Client: My target is the UPF0102 protein ZBT109_0891: MGTLPARPSDTGPAHISVVTPPPLPAPRGRALGQRMETLACRYLERHGLQLRTRNHHARYGELDLVMTDRDTCVFVEVRYRQHSQHGSPFDSVTPRKQQRLILAAQHYLMQHALDMPCRFDIIGLSGTVQAPDITWMRHAFDAC

My starting binder is an antibody Fv: VH: QVQLKESGPGLVAPSQSLSITCTVSGFSLTSYGVNWVRQPPGKGLEWLGMISYSGTTYYNSALKSRLSISKDNSKSQVFLKMNSLHTDDTARYYCARVKQFRMDYWGQGTTLTVSS VL: DIQMTQSPASLSASVGETVTITCRASGNVGYGLAWYQQKQGKSPQLLVYYVNKLKDGVPSRFSGSGSGTQYSLKINSLQPEDFGSYYCQHSLLYKGTFGGGTKLEIK

Where do they meet?

Consultant: The site combines a helical face, including Gln99, Ile102, Gln106 and Met110, with stretches around Asp115 and Asp142. Numbering is sequential along each chain. I label binder residues heavy or light; unlabelled residues are the target's. Every structure and binding effect here is computed, not measured.

Client: Consider heavy Tyr58Trp with light Tyr50Arg. Does that raise, lower or preserve binding?

Consultant: It lowers predicted binding. Heavy Trp58 touches Cys144 but gives up tyrosine's hydrogen bond to Asp142. Light Tyr50 lies across Gln106, Leu109 and Met110, whereas arginine keeps only Met110. Either loss could matter.

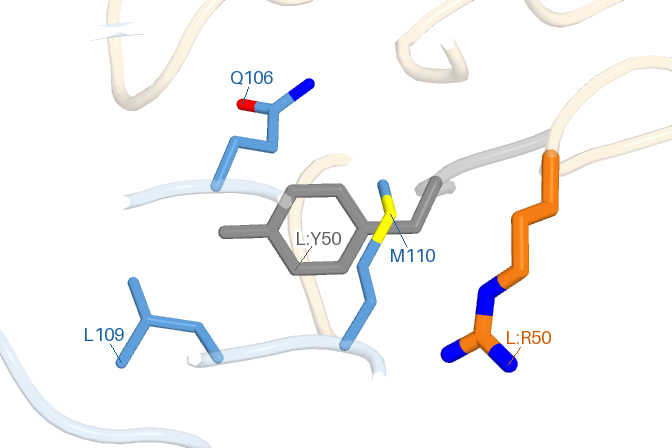
Light Tyr50Arg, old side chain gray and new orange, with target Gln106, Leu109 and Met110 in blue. The close-ups each come from a single predicted structure, whose polar contacts are dashed; the description keeps to bonds found in a majority of the models.

Client: Hypothetically, would heavy Ser52Asp and heavy Phe101His make binding worse or better?

Consultant: Worse, by prediction, and the pose shifts. Heavy Asp52 loses serine's hydrogen bond to Asp142, plausibly through charge repulsion. Heavy His101 leaves phenylalanine's place among Ile102, Gln106, Ala143 and Cys144, merely grazing Leu109 and Asp115.

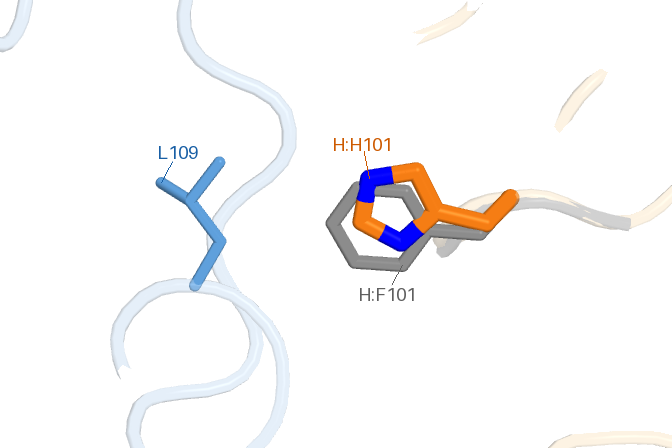
Heavy Phe101His near target Leu109, with the old binder laid onto the new pose.

Client: Would heavy Tyr53Arg, heavy Gln100Glu and light Leu93Tyr count as affinity-maturing?

Consultant: No, they sharply erode predicted affinity. No reliable pose emerges, so contacts cannot explain why. One suspect is heavy Glu100: glutamine bonds to the backbone of Leu114 and Met116, and glutamate lacks its side-chain hydrogen-bond donor.

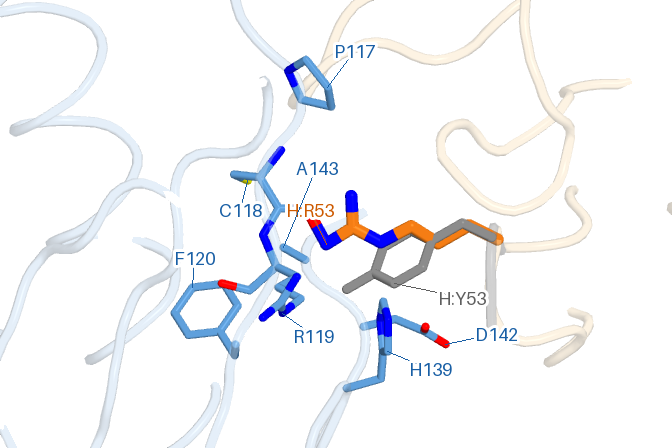
Heavy Tyr53Arg with target Arg119, His139 and Asp142.

Client: I'm thinking about heavy Phe101Tyr with light Asn28His. Worth it?

Consultant: Not for binding; no change is expected. Heavy Tyr101 keeps the ring's contacts and adds a hydrogen bond to the Ala143 backbone, while light His28 loses asparagine's bond to Tyr60. These may cancel.

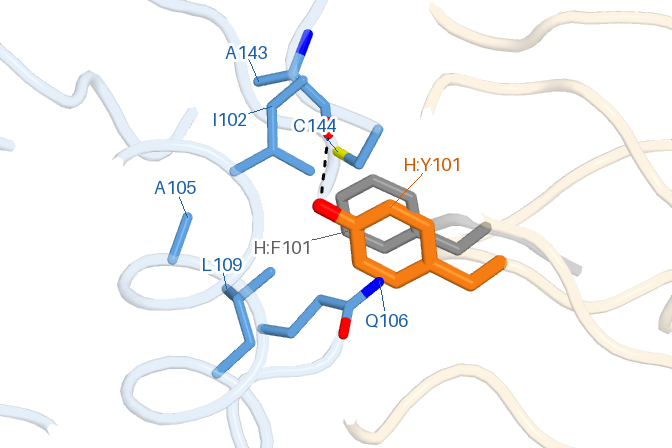
Heavy Phe101Tyr among target Ile102, Gln106, Ala143 and Cys144.

Client: Would light Gly32Met with light Leu93Phe bind any differently from the incumbent, our best design so far?

Consultant: Yes, far more weakly in the prediction, with no dependable pose. The backbone of light Gly32 bonds to Gln106, and light Leu93 rests against Gln99. Larger side chains may not fit so near the helix.

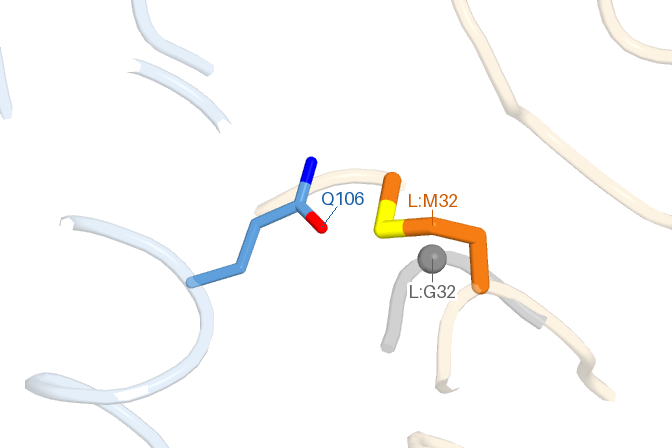
Light Gly32Met beside target Gln106.

Client: I need something at least as good as the incumbent. Does light Lys53Arg with light Leu92Ile clear that bar?

Consultant: Yes, it is predicted to match it. Light residue 53 only brushes the target either way. Light Ile92 keeps leucine's hydrophobic contact with Leu103 and loses Gln99, apparently at little cost. The starting design stays.

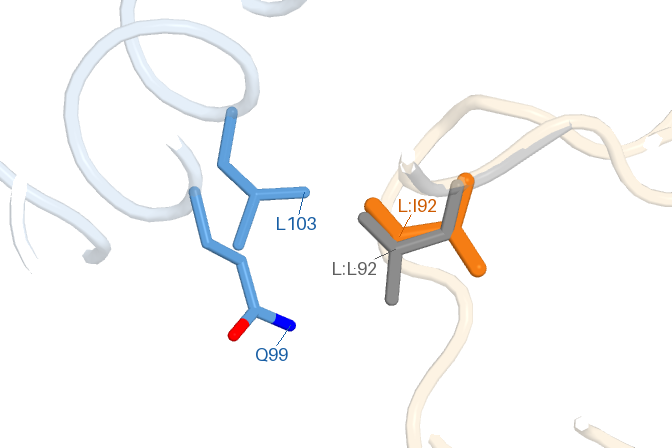
Light Leu92Ile with target Gln99 and Leu103.

Client: Consider heavy Tyr53Ser with light Tyr94Gly. Does binding rise, fall or hold?

Consultant: Predicted binding rises, making this the incumbent. Heavy Ser53 exchanges ring contacts with Arg119, His139 and Asp142 for a hydrogen bond to Asp142. Light Gly94 gives up Ile102 and Asp142 and just skims Ala143. Meanwhile, heavy Tyr58 now bonds to the Asp142 backbone. Less bulk may let this target loop settle better, though neither mutation is tested alone.

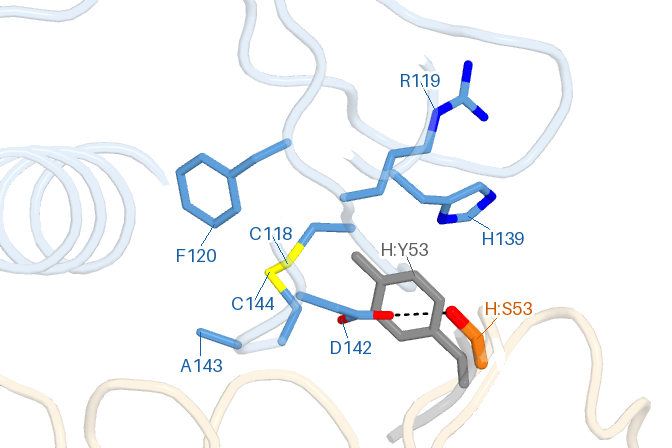
Heavy Tyr53Ser near target Arg119, His139 and Asp142.

Client: Would heavy Phe101Asn, light Tyr31Asn and light Leu93Ile make that design worse or better?

Consultant: Neither, as modelled, so the incumbent stays. Heavy Asn101 retains only Cys144, light Asn31 only Met110, and light Ile93 moves from the helix to Asp142. Renewed hydrogen bonds from heavy Ser54 and heavy Tyr58 to Asp142 may offset the lost aromatic packing.

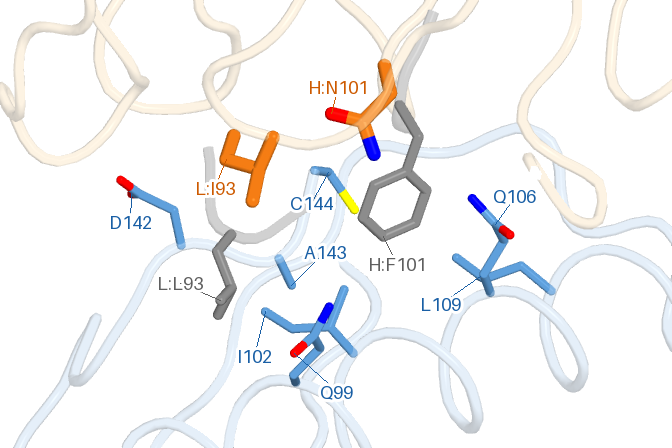
Heavy Phe101Asn and light Leu93Ile with target Ile102, Gln106, Asp142 and Cys144.

Client: Would light Val51Ala with light Asn52Ser mature affinity?

Consultant: No, computed affinity stays flat, and neither is kept. These positions make no lasting target contact before or after.

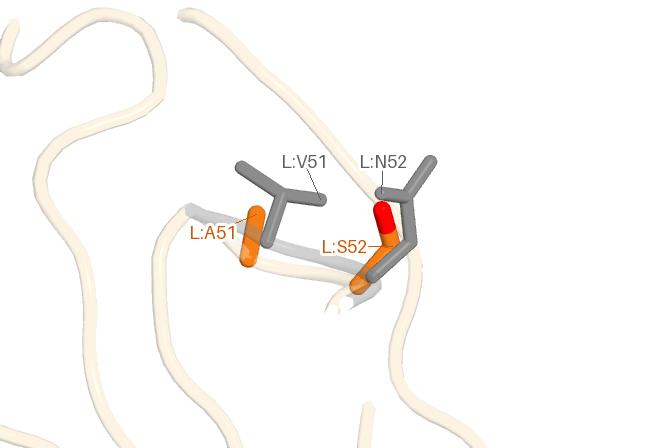
Light Val51Ala and light Asn52Ser, with no target residue close enough to draw.

Client: What about heavy Lys99Phe, light Gly30Met and light Tyr31Leu? Worthwhile?

Consultant: Not for binding, which is expected to stay level. Heavy Phe99 trades a salt bridge with Asp115 for packing along Asp115, Met116 and Pro117. Light Met30 and light Leu31 both reach Leu103, but light Gly32 loses its bond to Gln106. Added nonpolar contact may only balance the polar losses.

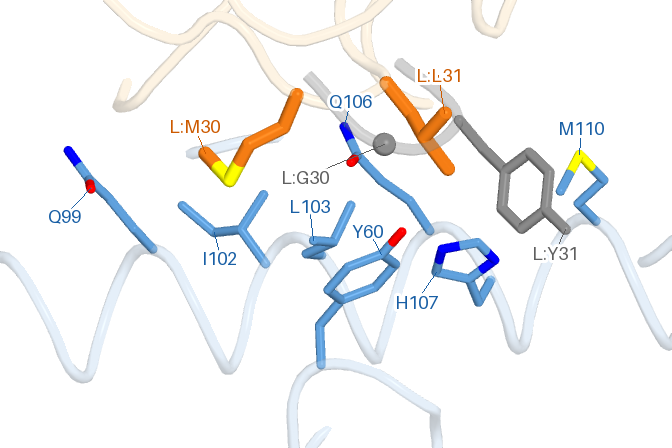
Light Tyr31Leu and light Gly30Met with target Gln99, Leu103, Gln106 and His107.

Client: Would heavy Val98Asn with light Asn52Ser bind any differently from the incumbent?

Consultant: No, essentially no differently in the prediction, so the incumbent holds. Heavy Asn98 hydrogen-bonds to the backbone of Cys144, a residue valine hardly reaches, but heavy Ser53 loses its bond to Asp142. Light residue 52 remains out of steady contact.

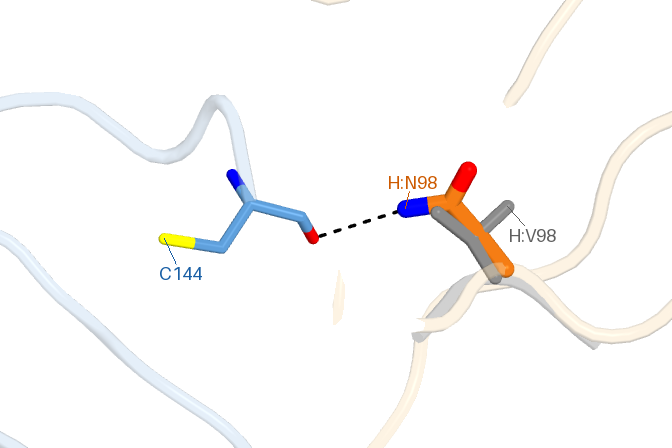
Heavy Val98Asn beside target Cys144.

Client: I need to match the incumbent at least. Do heavy Val98Asn, light Val51Ala and light Lys95Ile manage that?

Consultant: Yes, they surpass it in predicted binding, and all are carried forward. Heavy Asn98 again bonds to the Cys144 backbone, and heavy Phe101 now reaches Phe120. Neither light position contacts the target steadily. Only light Lys95Ile is absent from the earlier neutral designs, so it may help indirectly, but nothing separates it from the combination.

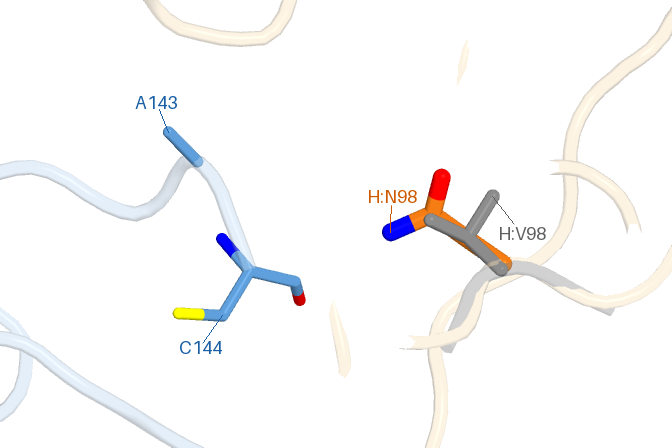
Heavy Val98Asn with target Ala143 and Cys144.

Client: Consider light Tyr31Asn, light Ser91Trp and light Leu93Asn. Do they raise, lower or preserve binding?

Consultant: They lower predicted binding greatly. Light Asn31 loses tyrosine's hydrogen bond to Arg59 and its close fit against Tyr60 and Met110. Light Asn93 leaves Gln98 and Ile102 for Gln99. Light Trp91 adds bulk without steady contact, where serine grazed Gln106. Since an earlier design tolerates light Asn31, I suspect the other mutations more, although the background differs.

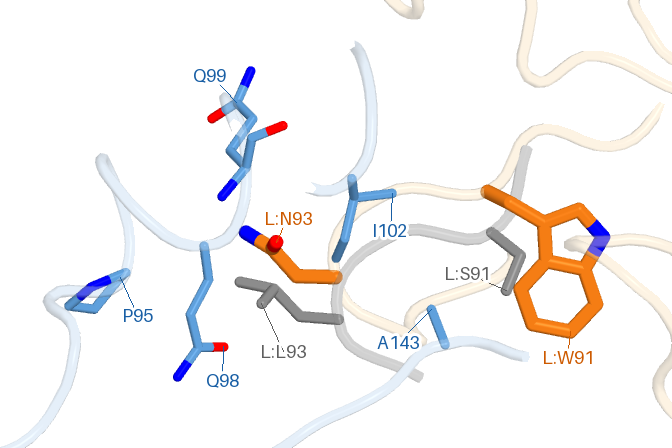
Light Leu93Asn and light Ser91Trp with target Gln98, Gln99 and Ile102.

Client: Hypothetically, would heavy Lys99Pro with light Tyr50Arg be worse or better?

Consultant: Far worse, by prediction. Heavy Pro99 gains contact with Pro117 and a backbone bond to Cys118, while the Asp115 salt bridge passes to light Arg50. That arginine loses Gln106 and bonds to the Leu114 backbone in place of heavy Gln100. Proline may distort the heavy loop, or arginine may cover the helix less well than a flat ring.

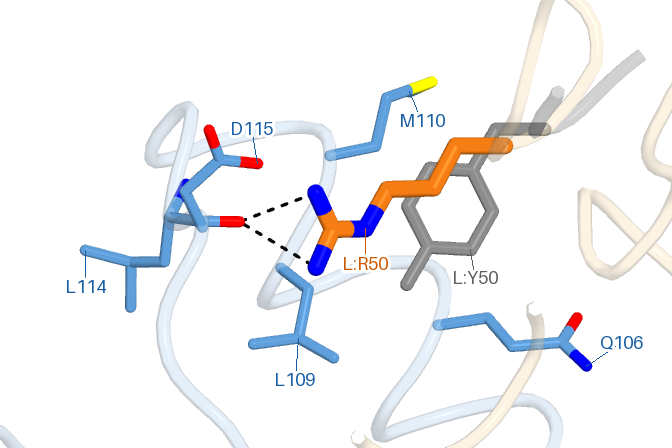
Light Tyr50Arg with target Gln106, Leu109, Met110, Leu114 and Asp115.

Client: Which design comes out best?

Consultant: The one carrying heavy Tyr53Ser and Val98Asn with light Val51Ala, Tyr94Gly and Lys95Ile. Its interface is confidently modelled, and its predicted binding is far better than the start's: VH: QVQLKESGPGLVAPSQSLSITCTVSGFSLTSYGVNWVRQPPGKGLEWLGMISSSGTTYYNSALKSRLSISKDNSKSQVFLKMNSLHTDDTARYYCARNKQFRMDYWGQGTTLTVSS VL: DIQMTQSPASLSASVGETVTITCRASGNVGYGLAWYQQKQGKSPQLLVYYANKLKDGVPSRFSGSGSGTQYSLKINSLQPEDFGSYYCQHSLLGIGTFGGGTKLEIK

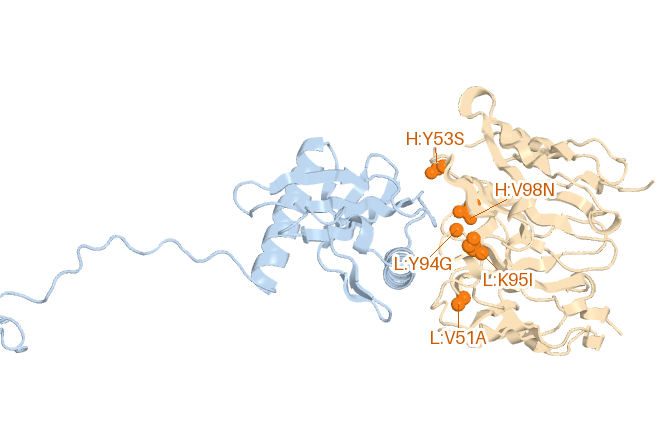
The final complex, target pale blue and binder pale orange, with side chains that differ from the start as orange spheres.

Client: So what does this target want?

Consultant: Along the helix, the predictions favor aromatic light Tyr50, tiny light Gly32 and aliphatic side chains at light 92 and 93. Heavy Phe101 spans helix and loop, though designs with tyrosine or asparagine there hold level.

For the target's loops, they favor neutral hydrogen-bonding partners: heavy Ser52 and heavy Tyr58 for Asp142, heavy Asn98 for Cys144, and heavy Gln100 for Leu114 and Met116. Heavy Lys99 pairs with Asp115, although phenylalanine is tolerated in combination. Small residues at heavy 53 and light 94 are favored together.

They argue against acids at heavy 52 and 100, proline at heavy 99, arginine at light 50, bulk at light 32 and 91, and aromatics at light 93. Each warning comes from combined mutations, so individual blame remains an inference.